User: A histidine stands out among the many acidic side chains on one surface of my target, the tellurite resistance protein TerB from Hungatella, possibly a single domain of it.

The target sequence is: MAVKDDYVMRMIKDMARVLARLILGKDDINYVLPEDEEFTVIDNLYKKLITMADAGQINEAENILLDELEDRSSEYFEMAASFYLHLNEYDDEFLDSHQYSREEINEGIEHLGKEFGVDLGGAEKWI

The starting 65-residue minibinder is: NEELEMLRRILAFLQRSKRKTRWSLRFMPPGYVEELEALRSEIRVLDELIEEVEEMIEEVEEELQ

Structure prediction before any mutation:
Amino acid sequence: MAVKDDYVMRMIKDMARVLARLILGKDDINYVLPEDEEFTVIDNLYKKLITMADAGQINEAENILLDELEDRSSEYFEMAASFYLHLNEYDDEFLDSHQYSREEINEGIEHLGKEFGVDLGGAEKWI
Amino acid sequence: NEELEMLRRILAFLQRSKRKTRWSLRFMPPGYVEELEALRSEIRVLDELIEEVEEMIEEVEEELQ
Repeated sequence: MAVKDDYVMRMIKDMARVLARLILGKDDINYVLPEDEEFTVIDNLYKKLITMADAGQINEAENILLDELEDRSSEYFEMAASFYLHLNEYDDEFLDSHQYSREEINEGIEHLGKEFGVDLGGAEKWI
Repeated sequence: NEELEMLRRILAFLQRSKRKTRWSLRFMPPGYVEELEALRSEIRVLDELIEEVEEMIEEVEEELQ
């Protein structure tokens, strides 16, 4: 747990915010599961993925997310970005113990942006 | 259980490898036909290995019941 890691956590949040503005026209990622409404297909996918990631199946969850990327709707983008922000809330020990890393979150959100036509250039550009 | 832990680490490695290969395939410039086919073949192999490891995990989990 180094100060450098806290910087990368903040950078990932900033990348998500820039993508929200450029792709969605919104100030921030605001995806949440509904409480009193029926789940959509996207809601069911999100719930499945965060449940898997919380249990340590981070790589598998991300691959399932990516397999569904053929649906390039704005709703899918916002859910996917929220997934990476969820991963960004884990500490480095949890990520490392499950064969994952904070750098891979950065790679994931960079590639998500590229899928929707925005190339942010990754973490090095933001340091 | 040591066997189950080892299999889950192998699965995570295979899933990570698949993701990296998928990114390479997805963002490869057009015109690299041989390289694209090699990446597709690698994904097919990784999918087969992932399925095998998932079956092994299920077998071990059944034995622990």

How should I read the comparisons?

Model: All structures and binding effects here are predictions, with no binder made or tested. Each trial applies one or more replacements to the incumbent, the best binder so far, and is judged against it. The starting design has no reliably modelled position on the target.

User: What is the expected affinity change for R26Q, in the binder's first helix?

Model: A predicted decrease, so the starting design stays. Losing a positive charge may be costly near an acidic surface, but neither version docks convincingly enough to show a lost contact.

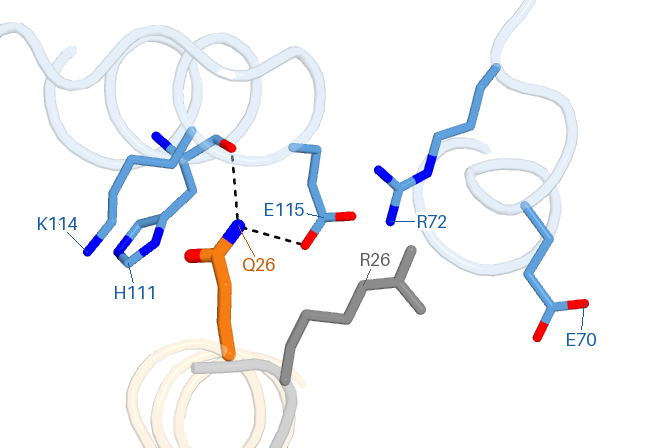
R26Q is shown near target E70, H111 and E115, with the old side chain gray, the new one orange and target residues blue. These views use one predicted model apiece and draw its polar contacts as dashes; the text follows the consensus of the predictions, so the two can differ.

User: Evaluate A12L, in the same helix: better binder, worse binder, or equivalent?

Model: A worse binder by prediction, and it is dropped. Leucine needs much more room than alanine, though with both placements uncertain, crowding is only a guess.

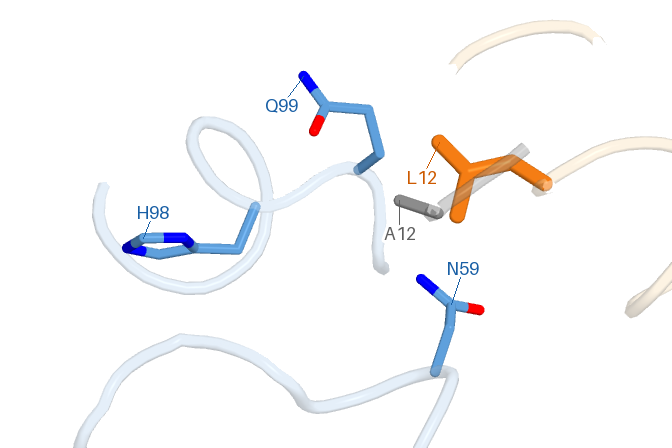
A12L is shown with target N59, H98 and Q99.

User: Is W23F an improvement over the incumbent?

Model: No, it's a predicted step backward. Phenylalanine keeps an aromatic ring in the first helix but gives up some surface and tryptophan's hydrogen-bonding NH. Without a dependable complex, I can't say which matters.

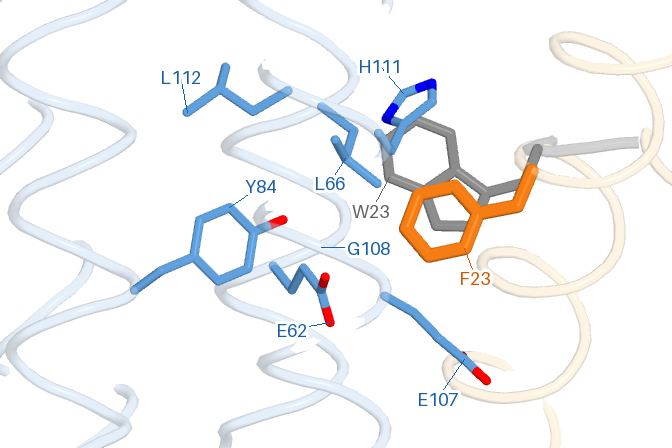
W23F is shown with target L66, H111 and L112.

User: Does R19N make this a weaker binder?

Model: Yes, weaker in the model. Asparagine is short and neutral, so this first-helix position loses both reach and charge. The docking remains unresolved, and R19 stays.

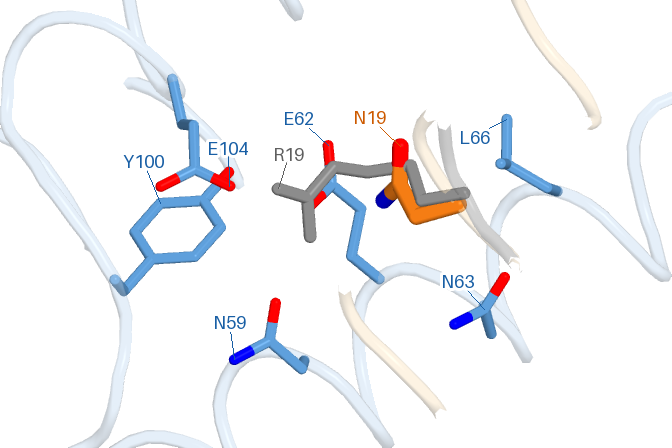
R19N is shown with target N59, E62 and E104.

User: What affinity change is expected for L11G?

Model: A predicted increase, making this the new incumbent. The binder now settles into a definite position, although G11 itself has no lasting contact with the target. Glycine usually destabilizes helices, so one possibility is that removing leucine's bulk lets the first helix sit better. The contacts don't establish that.

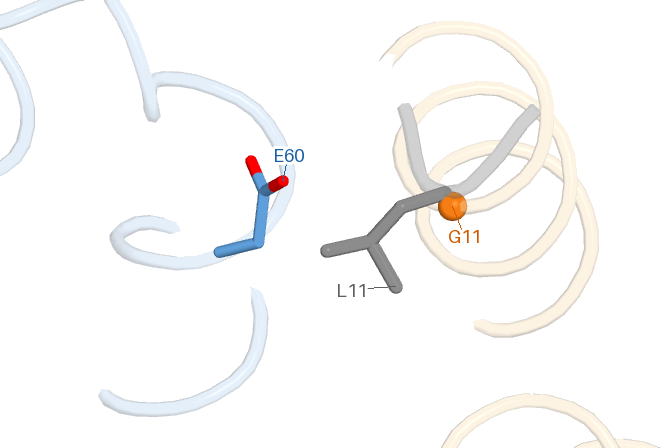
L11G is shown with target E60.

User: How does K18R compare: better, worse, or equivalent?

Model: Equivalent, as predicted, so K18 remains. The lysine only grazes target N63, whereas arginine forms a salt bridge with target D67, and binder R16 gains contact with target E104. However, binder R22 loses its packing against D67 and its hydrogen bond to the N63 backbone, and binder R26 loses its salt bridge to target E70. The gains and losses seem to cancel.

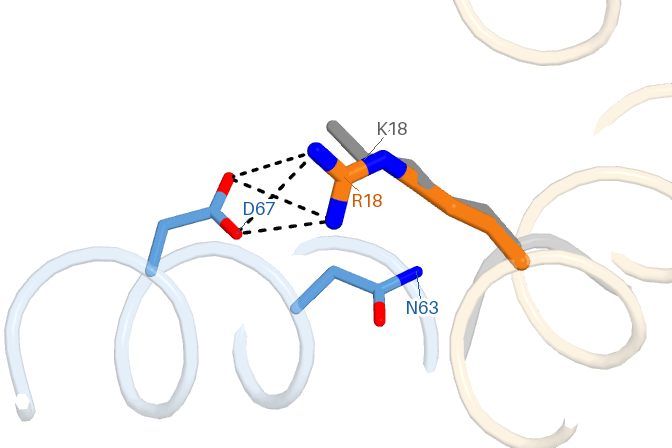
K18R is shown with target N63 and D67.

User: Does E51A improve on the incumbent?

Model: No, its predicted binding is on par, and it isn't kept. This second-helix position makes no sustained target contact with either side chain, which probably explains the indifference.

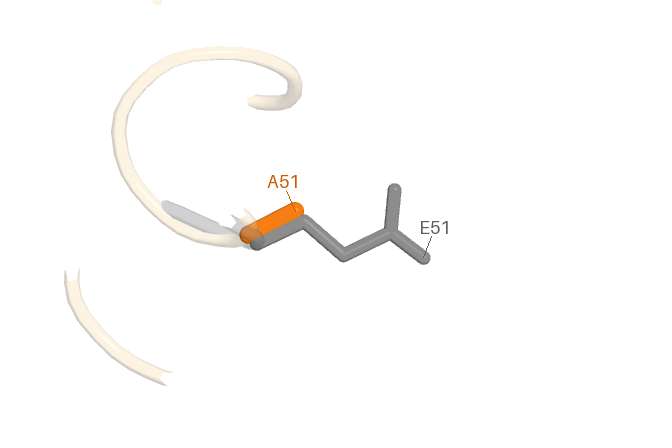
E51A is shown with no target residue close enough to draw.

User: Does A12G+Q15W+R26I weaken binding?

Model: Yes, the prediction is weaker, and the set is discarded. In the incumbent, A12 rests against target Q99. Binder Q15 packs against target N59 and E60 and hydrogen-bonds to N63, while binder R26 forms salt bridges with target E70 and E115. The variant has no trustworthy placement, and with these replacements made together, none can be singled out.

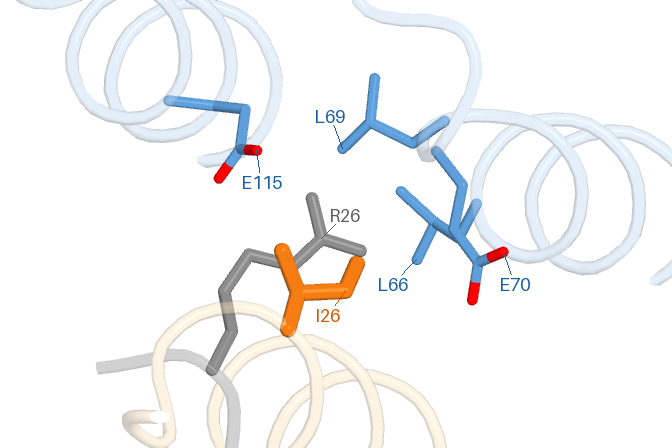
R26I, one of this trial's replacements, is shown with target L66, L69, E70 and E115.

User: What change in affinity should I expect from W23T?

Model: A large predicted decrease. The incumbent's W23 lies across target L66, E107, G108 and H111. Small, branched threonine probably cannot cover that patch, and the complex loses its defined arrangement. Tryptophan stays.

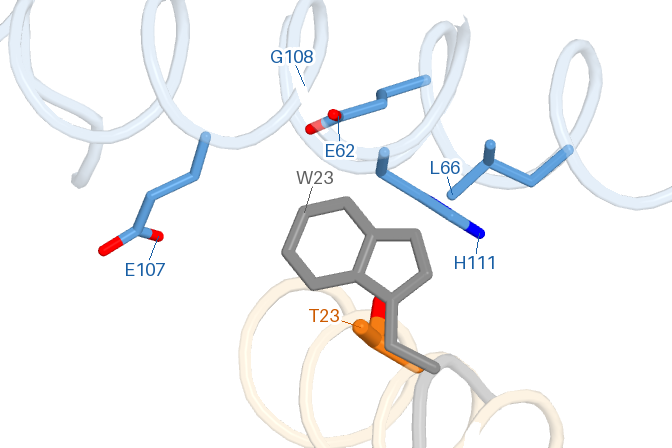
W23T is shown with target L66, E107, G108 and H111.

User: Is R19Q better, worse, or equivalent?

Model: Far worse in the prediction, so it is rejected. Binder R19 forms salt bridges with target E62 and E104, hydrogen-bonds to N59 and packs against L66. Glutamine can hydrogen-bond but cannot pair charges, and the docking becomes uncertain. Together with the asparagine result, this suggests a need for a long, positive side chain.

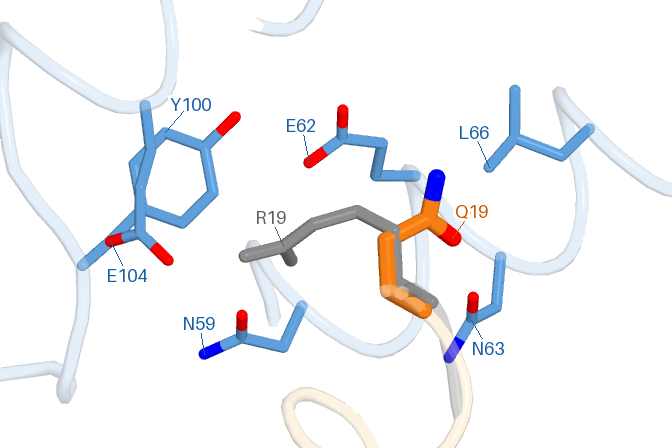
R19Q is shown with target N59, E62 and E104, the variant laid onto the earlier design's pose.

User: Is R26E an improvement?

Model: No, the model makes it a step backward, and the incumbent holds. Glutamate replaces an arginine paired with target E70 and E115, plausibly turning attraction into repulsion. No clear binding position survives.

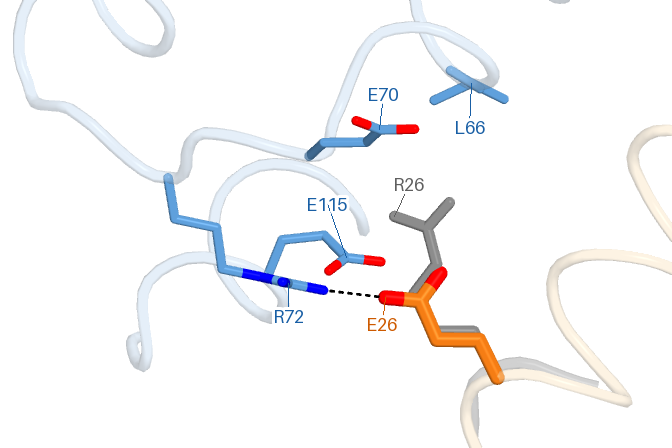
R26E is shown with target L66, E70 and E115.

User: Does L36R+S41A+E63A make the binder weaker?

Model: No, it is predicted to be stronger, and all three carry forward. These positions lie in the binder's second helix, and none touches the target consistently before or after. Binder R26 even loses its salt bridge to target E70, so the contacts don't explain the gain. A more positive net charge or alanine's preference for helices might help, but no replacement can be credited individually.

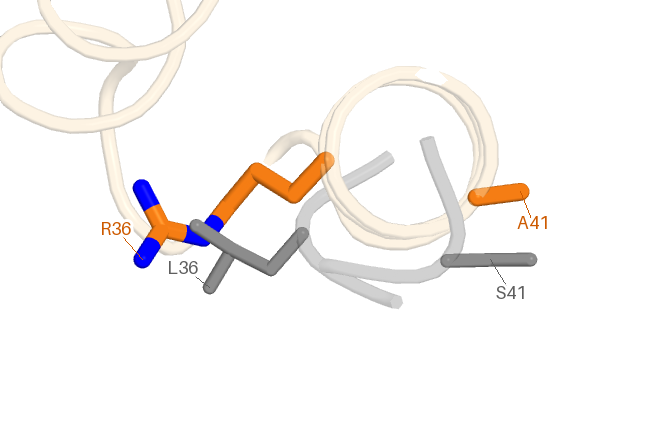
L36R and S41A are shown with no target residue close enough to draw.

User: What is the expected affinity change for R26I alone?

Model: A computed increase, giving a new incumbent. Binder R26 pairs with target E115 but also sits near the like charge of target R72. Isoleucine packs against target L69 and E115 instead. Binder K18 gains a salt bridge to target D67 and binder F27 meets E115, while the binder's R16, K20 and R22 give up some contacts. Since glutamine and glutamate both fare worse in earlier backgrounds, nonpolar packing is a likelier explanation than simply removing the positive charge.

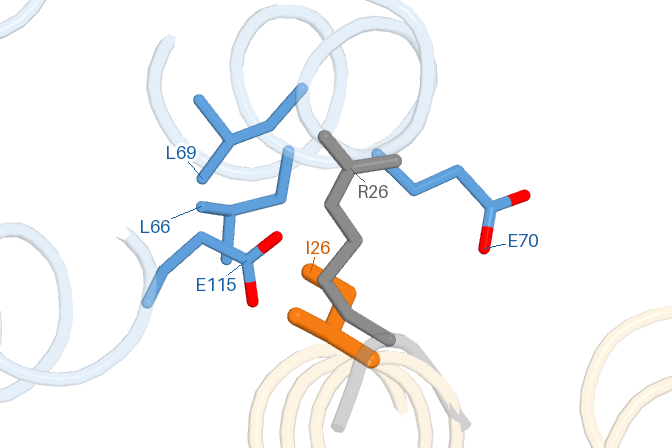
R26I is shown with target L66, L69 and E115, the old binder laid onto the new pose.

User: Evaluate Q15R: better, worse, or equivalent?

Model: A much worse binder by prediction, so Q15 stays. Glutamine packs against target N59 and E60 and hydrogen-bonds to N63, whereas the arginine variant has no credible docking. Nearby E60 might seem to invite a positive charge, but proximity doesn't guarantee a workable salt bridge.

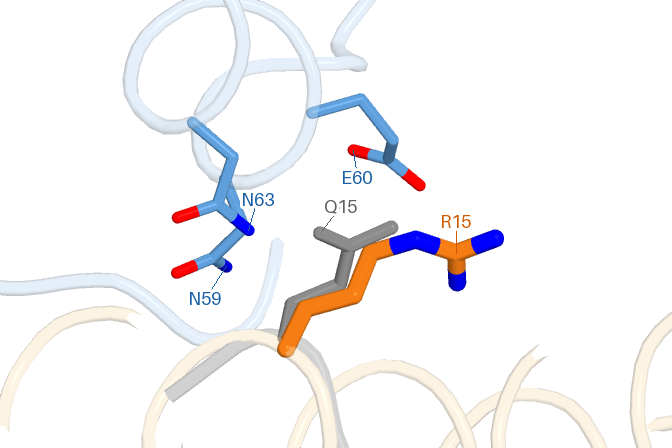
Q15R is shown with target N59, E60 and N63.

User: Does A12S improve on the incumbent?

Model: No, it's a large predicted step backward, and alanine is retained. Both side chains pack against target Q99, so the contacts leave this unexplained. Serine may pay for burying a hydroxyl, or for being a poorer helix former. With leucine also unfavorable, the position seems to suit something small and nonpolar.

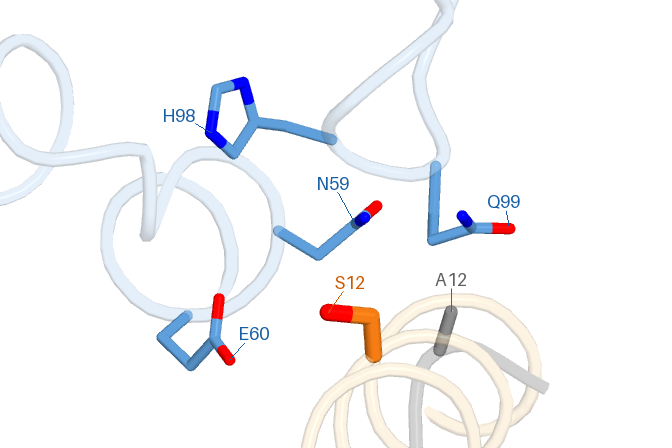
A12S is shown with target H98 and Q99.

User: Is the binder weaker with K18F?

Model: Yes, much weaker in the model, and it is set aside. Lysine packs against target N63 and pairs with D67, while phenylalanine only brushes N63. Binder K20 gains a salt bridge to target E107, but binder I26 and F27 both lose contact with target E115. The rigid ring may shift how the helix lies.

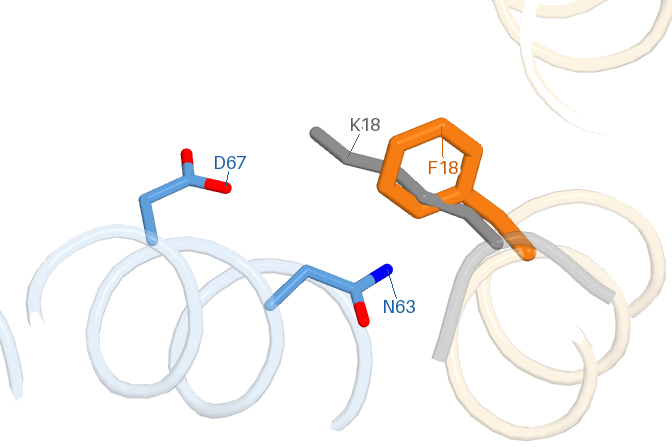
K18F is shown with target N63 and D67.

User: What affinity change is expected for K18L?

Model: A predicted increase, and it becomes the incumbent. Leucine gives up the salt bridge to target D67 but keeps the packing against N63. Further along the binder, W23 gains contact with target L112, L25 with target E70, and I26 with target L66, although R19 loses its hydrogen bond to target N59. Given the arginine and phenylalanine results, fit appears to matter more here than charge or hydrophobicity alone.

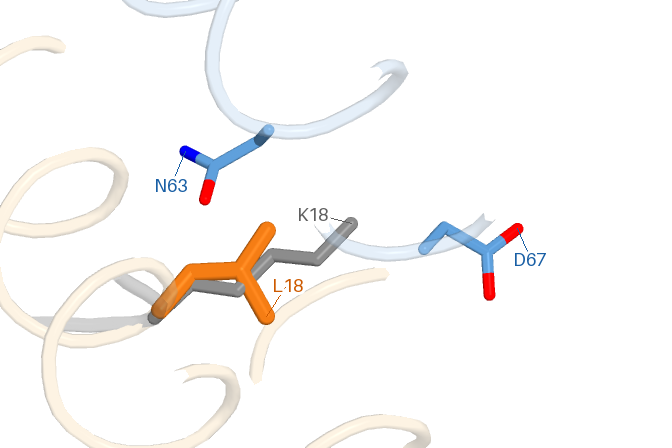
K18L is shown with target N63 and D67.

User: Is W23S better, worse, or equivalent?

Model: Far worse, as modelled, so W23 remains. Tryptophan now packs against target L66, H111 and L112. Serine would leave that largely nonpolar patch uncovered, and the binder no longer docks reliably. Every smaller side chain tried here falls short, which points to a need for the full double ring.

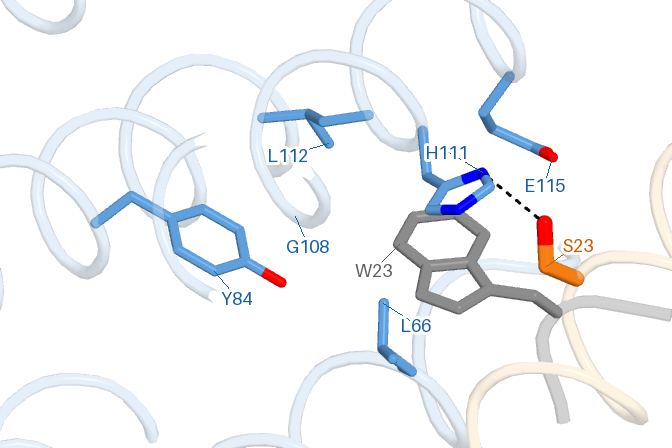
W23S is shown with target L66, H111 and L112.

User: Is Q15W alone an improvement?

Model: Yes, a predicted improvement, and it is kept. Tryptophan trades glutamine's hydrogen bonds to target N63 for packing across N59, E60 and N63. Binder R8 gains a backbone hydrogen bond to target Q99 as binder R16 loses its bond there. Binder R19 regains its bond to target N59 and meets Y100, while losing contacts with N63 and L66. A broad ring may cover this polar surface in a way arginine cannot.

Both Q15W and R26I thus help singly, despite belonging to the earlier unfavorable combination. That casts suspicion on A12G, though the backgrounds differ and it is never tried alone.

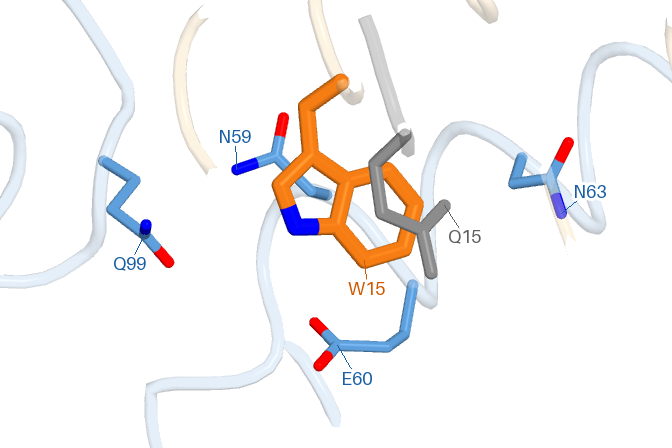
Q15W is shown with target N59, E60 and N63.

User: Which design comes out best overall?

Model: The one carrying L11G+Q15W+K18L+R26I+L36R+S41A+E63A, which has a confidently modelled interface and far better predicted binding than the start.

Its sequence is: NEELEMLRRIGAFLWRSLRKTRWSLIFMPPGYVEEREALRAEIRVLDELIEEVEEMIEEVEEALQ

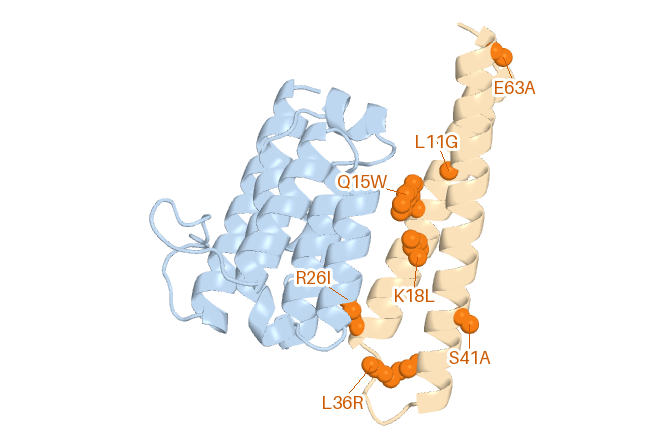
The whole final complex is shown with the target pale blue, the binder pale orange and side chains that differ from the start as orange spheres.

User: What does this target want from a binder?

Model: The predictions favor a helix that combines nonpolar packing with well-placed arginines. Binder W23 covers target L66, H111 and L112 and hydrogen-bonds to H111. Beside it, aliphatic I26 meets target L66 and L69. Binder R19 supplies a long, positive side chain between target E62 and E104. Binder W15 lays a broad ring over target N59, E60 and N63, leucine suits position 18 against N63, and small A12 fits against target Q99. Glycine is preferred to leucine at binder position 11, for unclear reasons.

Other modelled contacts are never probed individually. Binder R22 pairs with target D67, and binder F27 packs against target H111, K114 and E115. In the second helix, R36 now pairs with target E70 and D71, and R40 with E70.

The predictions argue against shrinking W23, neutralizing R19, or placing leucine or serine at binder position 12, arginine at 15, phenylalanine at 18, or glutamine or glutamate at 26. Acidic as this surface is, they favor positive charge only in particular places, and prefer close packing to a salt bridge at binder positions 18 and 26.